The starting design was a nanobody directed at 6,7-dimethyl-8-ribityllumazine synthase from Bacteroidales, and it sat across a helix and the neighbouring strand of the target. All structures here are models, and every stated effect on binding comes from a calculation, not an experiment. Numbering runs sequentially along each chain and follows no antibody scheme.

Target sequence: MSTILNTNGTALQVPQLMPQADGRFIIITADWNPKVTYALRDGATDVLEKAGVKPENIVCLSVPGTVELVNAAAVAIDSVKNGMPTAAVIVIGCVIRGDTPHFDYVCQIAAQGTAELNAKGKAPVIFGVLTVDNLQQALDRAGGVLGNKGAEAACAAIYMANFPHLL

Starting nanobody: EVQLVESGGGVVQPGGSLRLSCAASGSIHSDNKMAWYRQAPGKQRELVALIFSYGGTDSADSVKGRFTISRVNAKDTVYLQMNSLRPEDTALYYCYMRQYSGGYSENYWGQGTLVTVSS

Predicted structure:
Amino acid sequence: MSTILNTNGTALQVPQLMPQADGRFIIITADWNPKVTYALRDGATDVLEKAGVKPENIVCLSVPGTVELVNAAAVAIDSVKNGMPTAAVIVIGCVIRGDTPHFDYVCQIAAQGTAELNAKGKAPVIFGVLTVDNLQQALDRAGGVLGNKGAEAACAAIYMANFPHLL
Amino acid sequence: EVQLVESGGGVVQPGGSLRLSCAASGSIHSDNKMAWYRQAPGKQRELVALIFSYGGTDSADSVKGRFTISRVNAKDTVYLQMNSLRPEDTALYYCYMRQYSGGYSENYWGQGTLVTVSS
Repeated sequence: MSTILNTNGTALQVPQLMPQADGRFIIITADWNPKVTYALRDGATDVLEKAGVKPENIVCLSVPGTVELVNAAAVAIDSVKNGMPTAAVIVIGCVIRGDTPHFDYVCQIAAQGTAELNAKGKAPVIFGVLTVDNLQQALDRAGGVLGNKGAEAACAAIYMANFPHLL
Repeated sequence: EVQLVESGGGVVQPGGSLRLSCAASGSIHSDNKMAWYRQAPGKQRELVALIFSYGGTDSADSVKGRFTISRVNAKDTVYLQMNSLRPEDTALYYCYMRQYSGGYSENYWGQGTLVTVSS
């Protein structure tokens, strides 16, 4: 059992990866707000390692900001390296509301882009992007008092990597 | 460019204890995490214990309550305290590090240290 708490304060149940679902778990992290996004990435990698994903199949990459997550994920969902296909993609970002409407547009680009990629029915793209009003809200959800949203995203990634093999 | 050197392995009787250590050297970044893995003859490598990014630790169910991972010296050294050893704990024990350079990661492994539990 994992000691990582989810956002409601309960213990996070880390699913086990099915042998048939073995593949690359690609974590794409926005470098903007790195104190938050790197903590989310760390929560995600902790979960993947605990779940038995081989270290060589945990791929960490970065992009400049949340807007770039969509293109990087689009490239990643079809990627194969050394014969190993993509099992899941986790996009990680942090968008903090400012005093202009750019917050809303950045959030919409990321959410709509992720939805479009997932509708293709290829490797799942897990939305690990925090959209918050201030830095403290982000820190609380990136390993603070409300758990780690990146860890939750990795749990979802494992579930969705397993999903095609349950049909 | 990171080297991990394990030590402390050996032969011990069932019920005994051993303390493994792993020293990391080279281009060590502060943004890293370390773990212990093991591989018994004829089996796949398995996670034994890890230090979570937030500082907490966990051990595999098969060793929970008996093995404890700890980290010291600005996180460049990790230990595995192994108590109440059993014959099924016989394996080659590997130190592992994942370290980050920005959003990218690199994995490093030690050469392994052998632990044999036999009467």

Along the helix, the binder's D31 formed a salt bridge with target R41, its K33 with target D46 and E49, and its D58 with target K50. CDR3 followed the strand near target I58, C60 and L61, while the binder's Y37, Y96 and W109 gathered around P55 in a target loop. Each candidate was made from the working design, the best found up to that point, and compared with it.

The first candidate carried N107R in CDR3, where the asparagine had hydrogen-bonded to the backbone of target P55. Predicted binding was much weaker. The arginine formed a salt bridge with target E49, but the nanobody took a different pose, suggesting that the long, charged side chain did not fit the original arrangement.

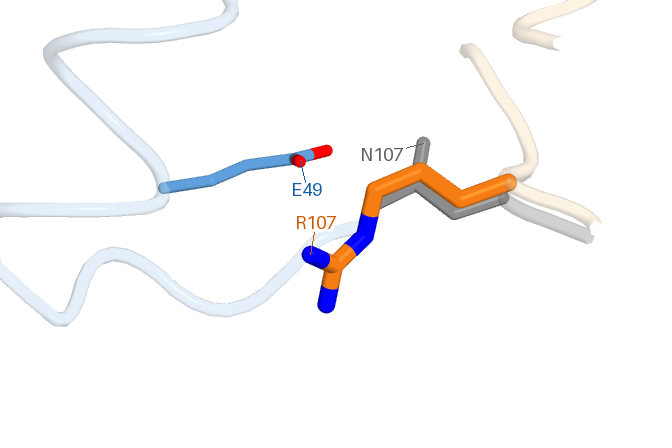
N107R near target E49, with the old binder laid onto the new pose, the old side chain in gray, the new one in orange and target residues in blue. Only one of the repeated predictions is pictured each time, with dashes for its possible hydrogen bonds; the text follows the consensus of the predictions, so the two can differ.

S105R replaced a CDR3 serine that lay against target C60. This was predicted to weaken binding greatly. The model could not place the nanobody reliably, so its contacts could not be interpreted, though arginine may simply have been too large so close to the strand.

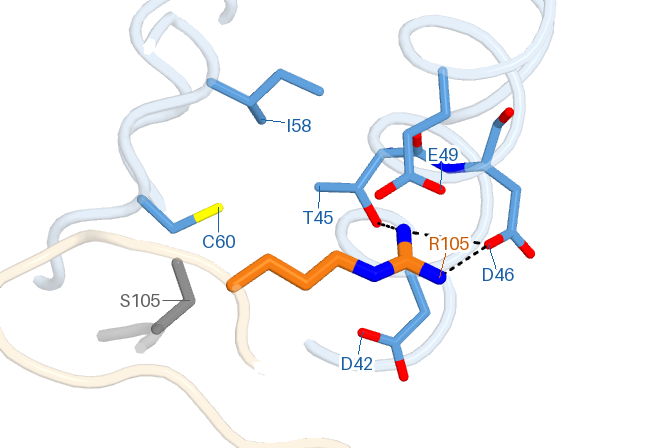
S105R with target D42, T45, D46, E49, I58 and C60.

Next came G102S, at a CDR3 glycine whose backbone hydrogen-bonded to target R41. Predicted binding hardly changed, and G102 was kept. The serine found no lasting partner. The binder's G103 gained backbone hydrogen bonds to target S62 while its Y104 and S105 lost packing against the strand, changes that may have cancelled out.

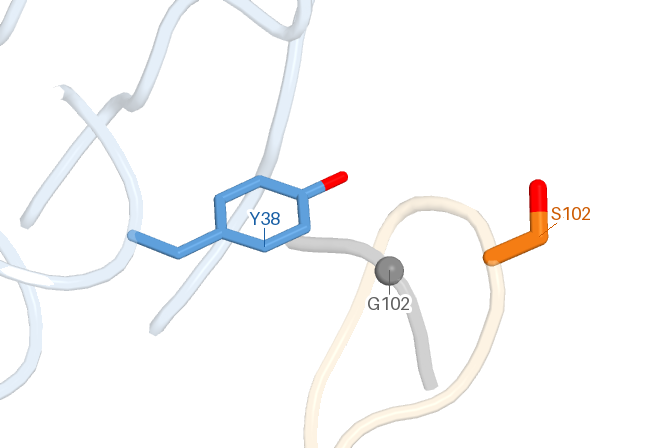
G102S beside target Y38.

One candidate combined Y54F in CDR2 with N107L. The tyrosine had made no consistent contact, and the asparagine still bonded to the backbone of target P55. The pair was predicted to bind more tightly and became the working design. F54 rested against target D42, and L107 against target P55 and E56. The binder's Y37 and Y96 also gained hydrogen bonds to target E49, while its R98 lost a salt bridge there. Added nonpolar contact was a plausible cause, although the gain could not be assigned to either replacement alone.

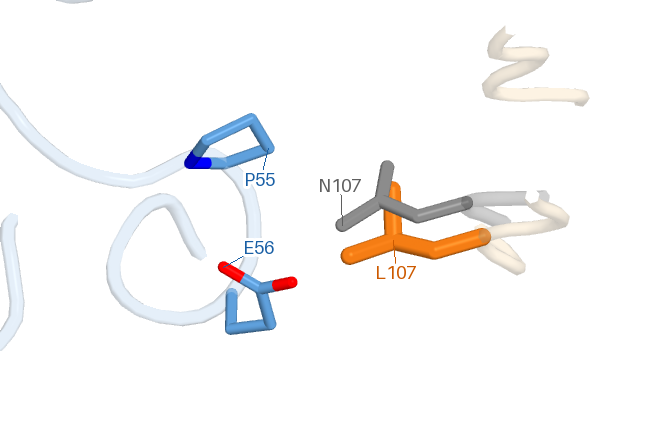
N107L with target P55 and E56.

R98Q and Y104S were then made together in CDR3. R98 had hydrogen-bonded to the backbone of target P55 and I58 and lain along I58 and C60, whereas Y104 only grazed target C60 and L61. The candidate was expected to be a far weaker binder. Q98 just brushed target E49, I58 and C60, and S104 remained as peripheral as the tyrosine. Losing the arginine's reach and hydrogen bonds was the likelier cause, but it was not tested separately.

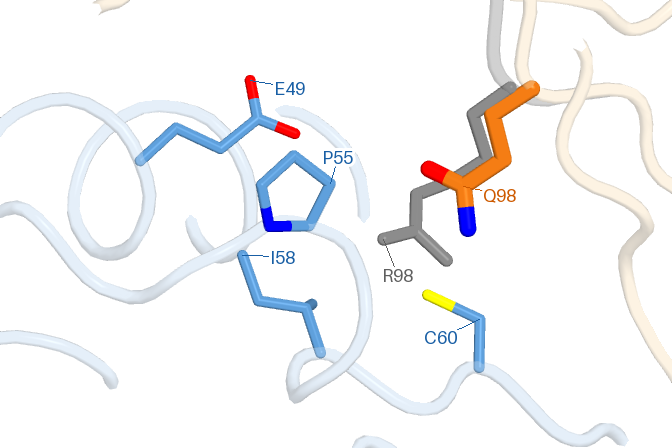
R98Q with target E49, P55, I58 and C60.

Another pairing was D58S in CDR2 with Y104R. The aspartate had formed a salt bridge with target K50 while sitting near the like-charged target D46, and the tyrosine had been in light contact with the strand. Predicted binding stayed about level, so neither replacement was adopted. S58 hydrogen-bonded to K50, and R104 lay against target L61 but near the positive target K81. Each position seemed to trade a benefit for a cost.

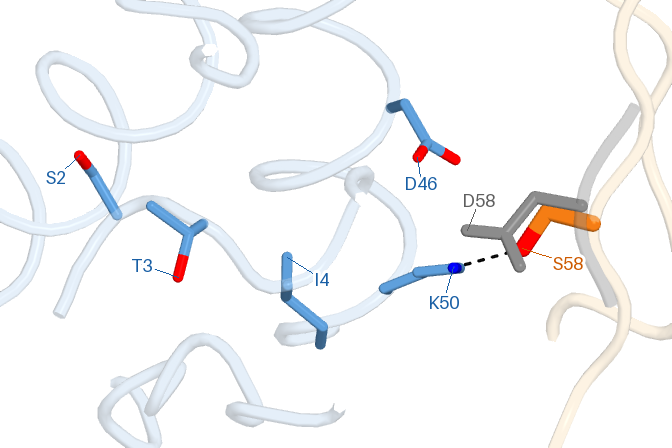
D58S with target S2, T3, I4, D46 and K50.

G55A added a methyl group to a CDR2 glycine that had no regular contact with the target. It was predicted to strengthen binding and joined the working design. The alanine made only glancing contact with target D42, which explained little. Since alanine allows fewer backbone conformations than glycine, it may have steadied the loop.

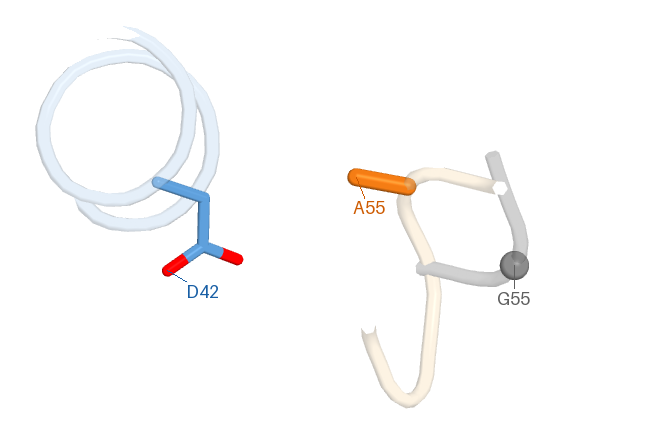
G55A beside target D42.

The following candidate had F52M in CDR2 and R98Y. F52 had covered target D42 and D46, and R98 had held the target backbone at P55 and I58. Predicted binding was far weaker. M52 touched target I4 and D46, while Y98 kept the hydrogen bond and packing at I58 but lost P55 and C60. The binder's L47 also came away from target E49 and K50. Either replacement could have been responsible, though both candidates lacking R98 had now lost its bond to P55.

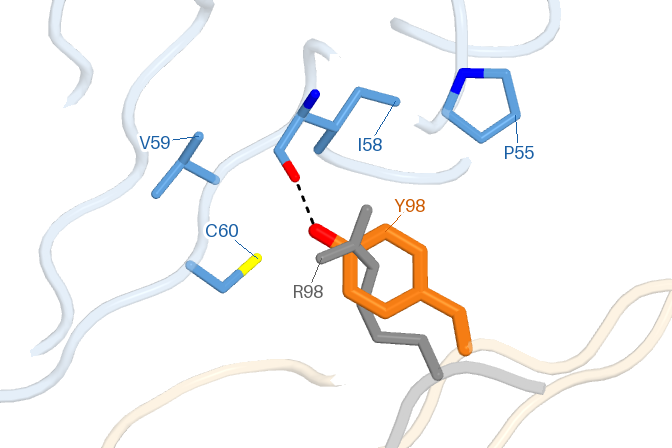
R98Y with target P55, I58, V59 and C60.

H29G removed a CDR1 side chain that had not engaged the target in any consistent way. The result was expected to be a stronger binder and was carried forward. The glycine also stayed clear of the target, but the binder's F54 gained contact with target Y38 and A39, and its L50 moved from target D46 to E49. The binder's D31 was also no longer close to the like-charged target D42. The effect was presumably indirect, perhaps because a more flexible CDR1 let its neighbours settle.

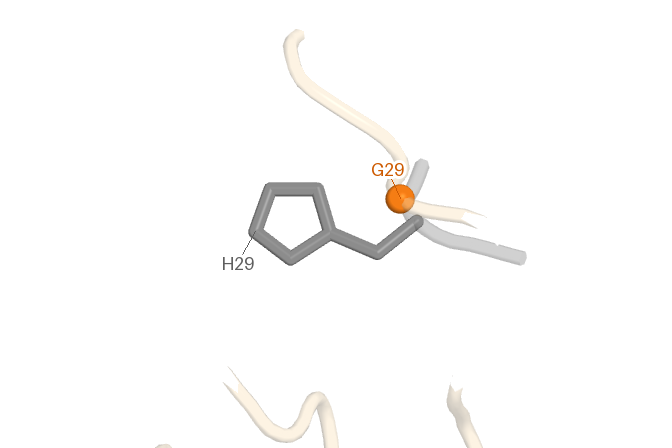
H29G, with no target residue close enough to be drawn.

F54L exchanged the ring that now lay against target Y38 and A39, at a position whose backbone hydrogen-bonded to target D42. This candidate was predicted to bind more weakly. Leucine kept only the A39 contact, and the binder's A55 lost its contact with D42. Being hydrophobic was apparently not enough here, since the broad ring could also reach Y38.

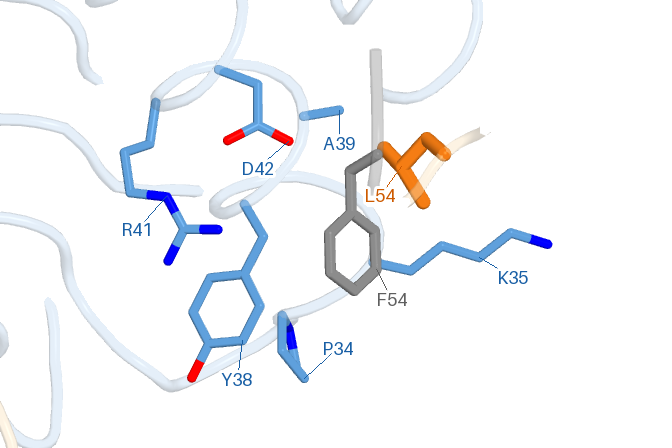
F54L with target P34, K35, Y38, A39, R41 and D42.

L50F in CDR2 was tried with S105Q. The leucine had rested on target E49, and the serine had made a backbone-to-backbone hydrogen bond with target C60. Together they were predicted to weaken binding sharply. F50 lay against target D46, and Q105 hydrogen-bonded to the backbone of target I58 and C60 and touched V59 and C60. However, the pairing between the two backbones was gone, and the binder's F54 and A55 lost their hold on target D42. The larger side chains may have displaced the loops. That would fit S105R, although L50F could have shared the blame.

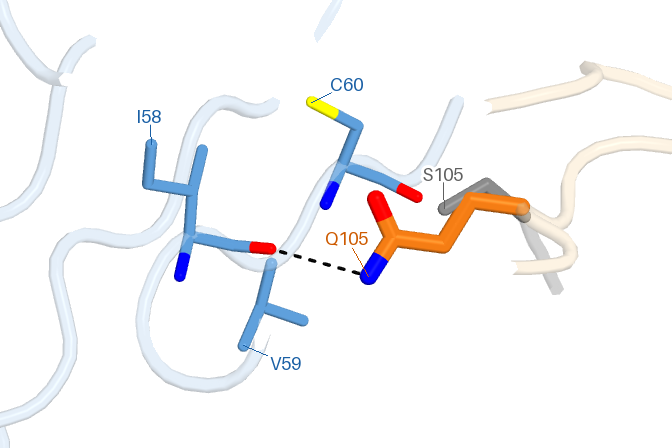
S105Q with target I58, V59 and C60.

G103I put a branched side chain on a CDR3 glycine that paired, backbone to backbone, with target S62. Predicted binding was essentially unchanged, and the glycine stayed. Isoleucine kept the same hydrogen bond and added no contact, suggesting that its side chain pointed away from the target.

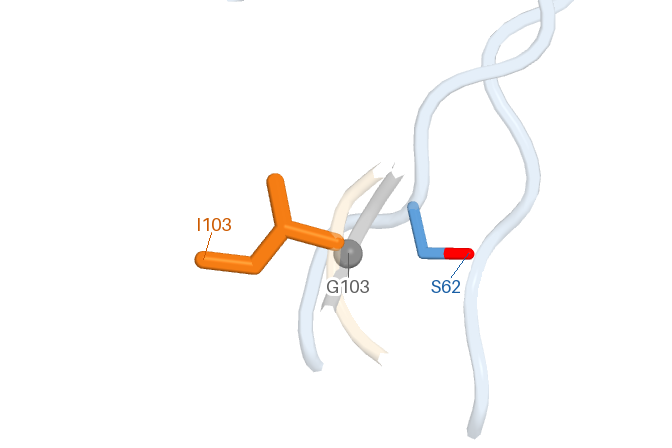
G103I beside target S62.

With L107D, an aspartate replaced the leucine lying against target P55 and E56. A weaker binder was expected from this replacement. D107 only skimmed P55, and the binder's Y96 lost its contacts with target E49. A short, negative side chain probably covered the proline poorly and was unwelcome near E56. Both charges had now been disfavoured at this position, consistent with a preference for nonpolar contact.

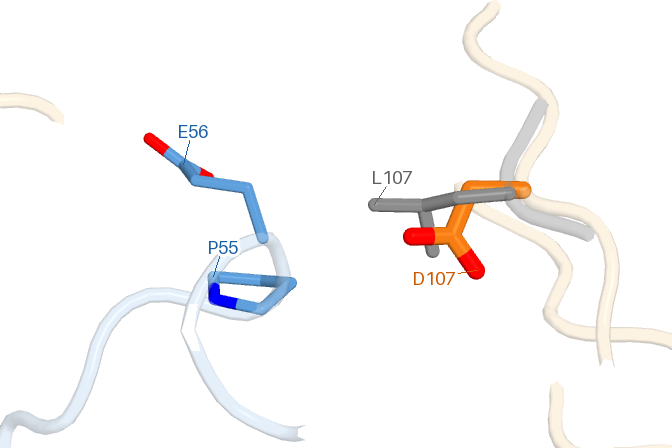
L107D with target P55 and E56.

Y96R changed a tyrosine at the base of CDR3 that hydrogen-bonded to target E49 and lay against both E49 and P55. The candidate was predicted to bind much more weakly. Arginine formed a salt bridge with E49 and still touched P55, but the pose shifted. The binder's K33 lost its own salt bridge to E49, and its L47 and L50 lost contact with the helix. As with N107R, the new charge pair seemed to come at the expense of the surrounding fit.

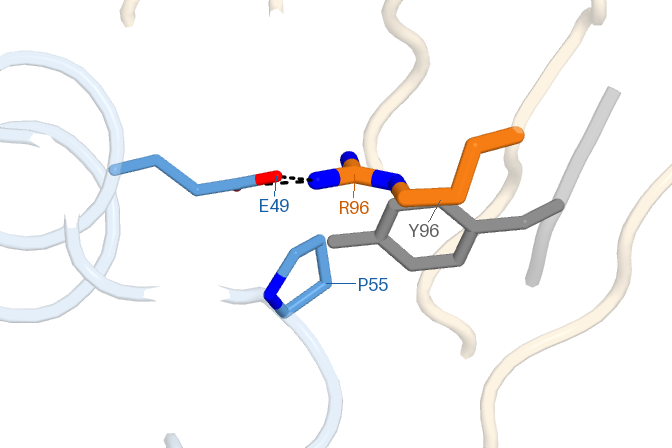
Y96R with target E49 and P55.

G103T returned to the glycine paired with the backbone of target S62. It left predicted binding much as it was and was not retained. Threonine preserved the pairing, and the binder's G102 gained a backbone hydrogen bond to S62. As with isoleucine, the main chain appeared to do the work.

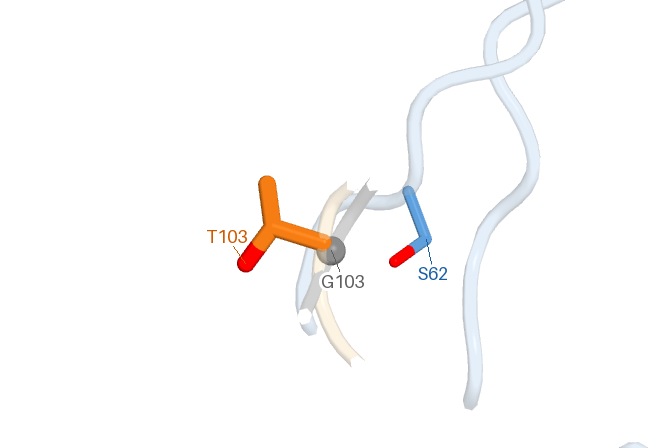
G103T beside target S62.

Y96H was combined with G102I. The tyrosine had engaged target E49 and P55, while the glycine by then had no stable contact. Predicted binding was stronger, and both replacements entered the working design. H96 kept the P55 contact but gave up E49, and I102 lightly touched target D31, Y38 and S62. Elsewhere, the binder's L50, F52 and R98 gained contact with target D46, T45 and C60, respectively. A compact ring at 96 may have let the surfaces settle together where arginine had not, but the two replacements were never separated.

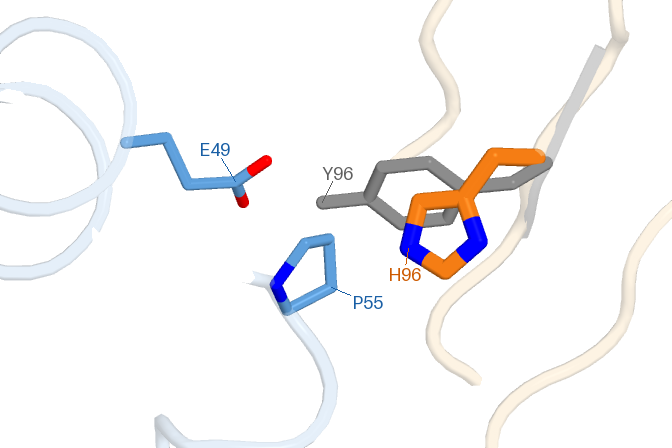
Y96H with target E49 and P55.

That candidate was the best overall, carrying H29G, Y54F, G55A, Y96H, G102I and N107L. Its interface was modelled with confidence, and it was predicted to bind far more tightly than the starting design.

Final nanobody: EVQLVESGGGVVQPGGSLRLSCAASGSIGSDNKMAWYRQAPGKQRELVALIFSFAGTDSADSVKGRFTISRVNAKDTVYLQMNSLRPEDTALYYCHMRQYSIGYSELYWGQGTLVTVSS

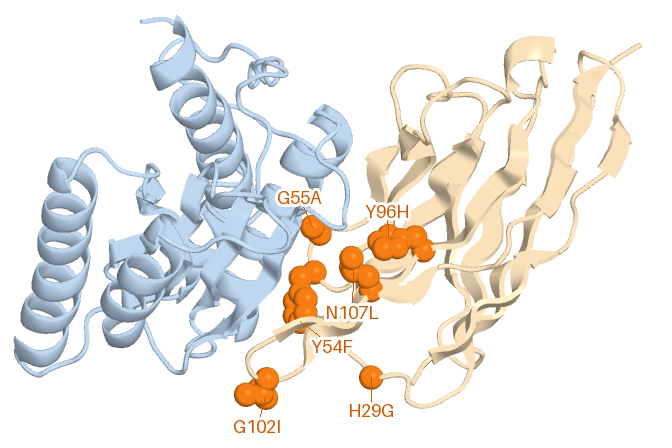
The whole final complex, with the target in pale blue, the binder in pale orange and the side chains that differ from the start as orange spheres.

Against this target, the predictions favoured a largely nonpolar CDR2 face on the helix. Phenylalanine at binder position 54 suited target Y38 and A39 better than leucine, and alanine at 55 was preferred to glycine. The binder's L50 and F52 covered the stretch from target D42 to E49, while its D31, K33 and D58 supplied salt bridges to target R41, E49 and K50. Away from the interface, glycine was favoured over histidine at binder position 29.

Around target P55, the predictions favoured a ring at binder position 96 and leucine at 107. Along the strand, they supported keeping the binder's R98 for its reach to the target backbone and a small residue at 105 for pairing with target C60, though much of that evidence came from paired replacements. Binder positions 102 to 104 looked more tolerant, with 103 contributing through its backbone. The changes to avoid were charge at 107, bulk at 105 and new arginines near target E49, where the added salt bridges came with a displaced pose and much weaker predicted binding.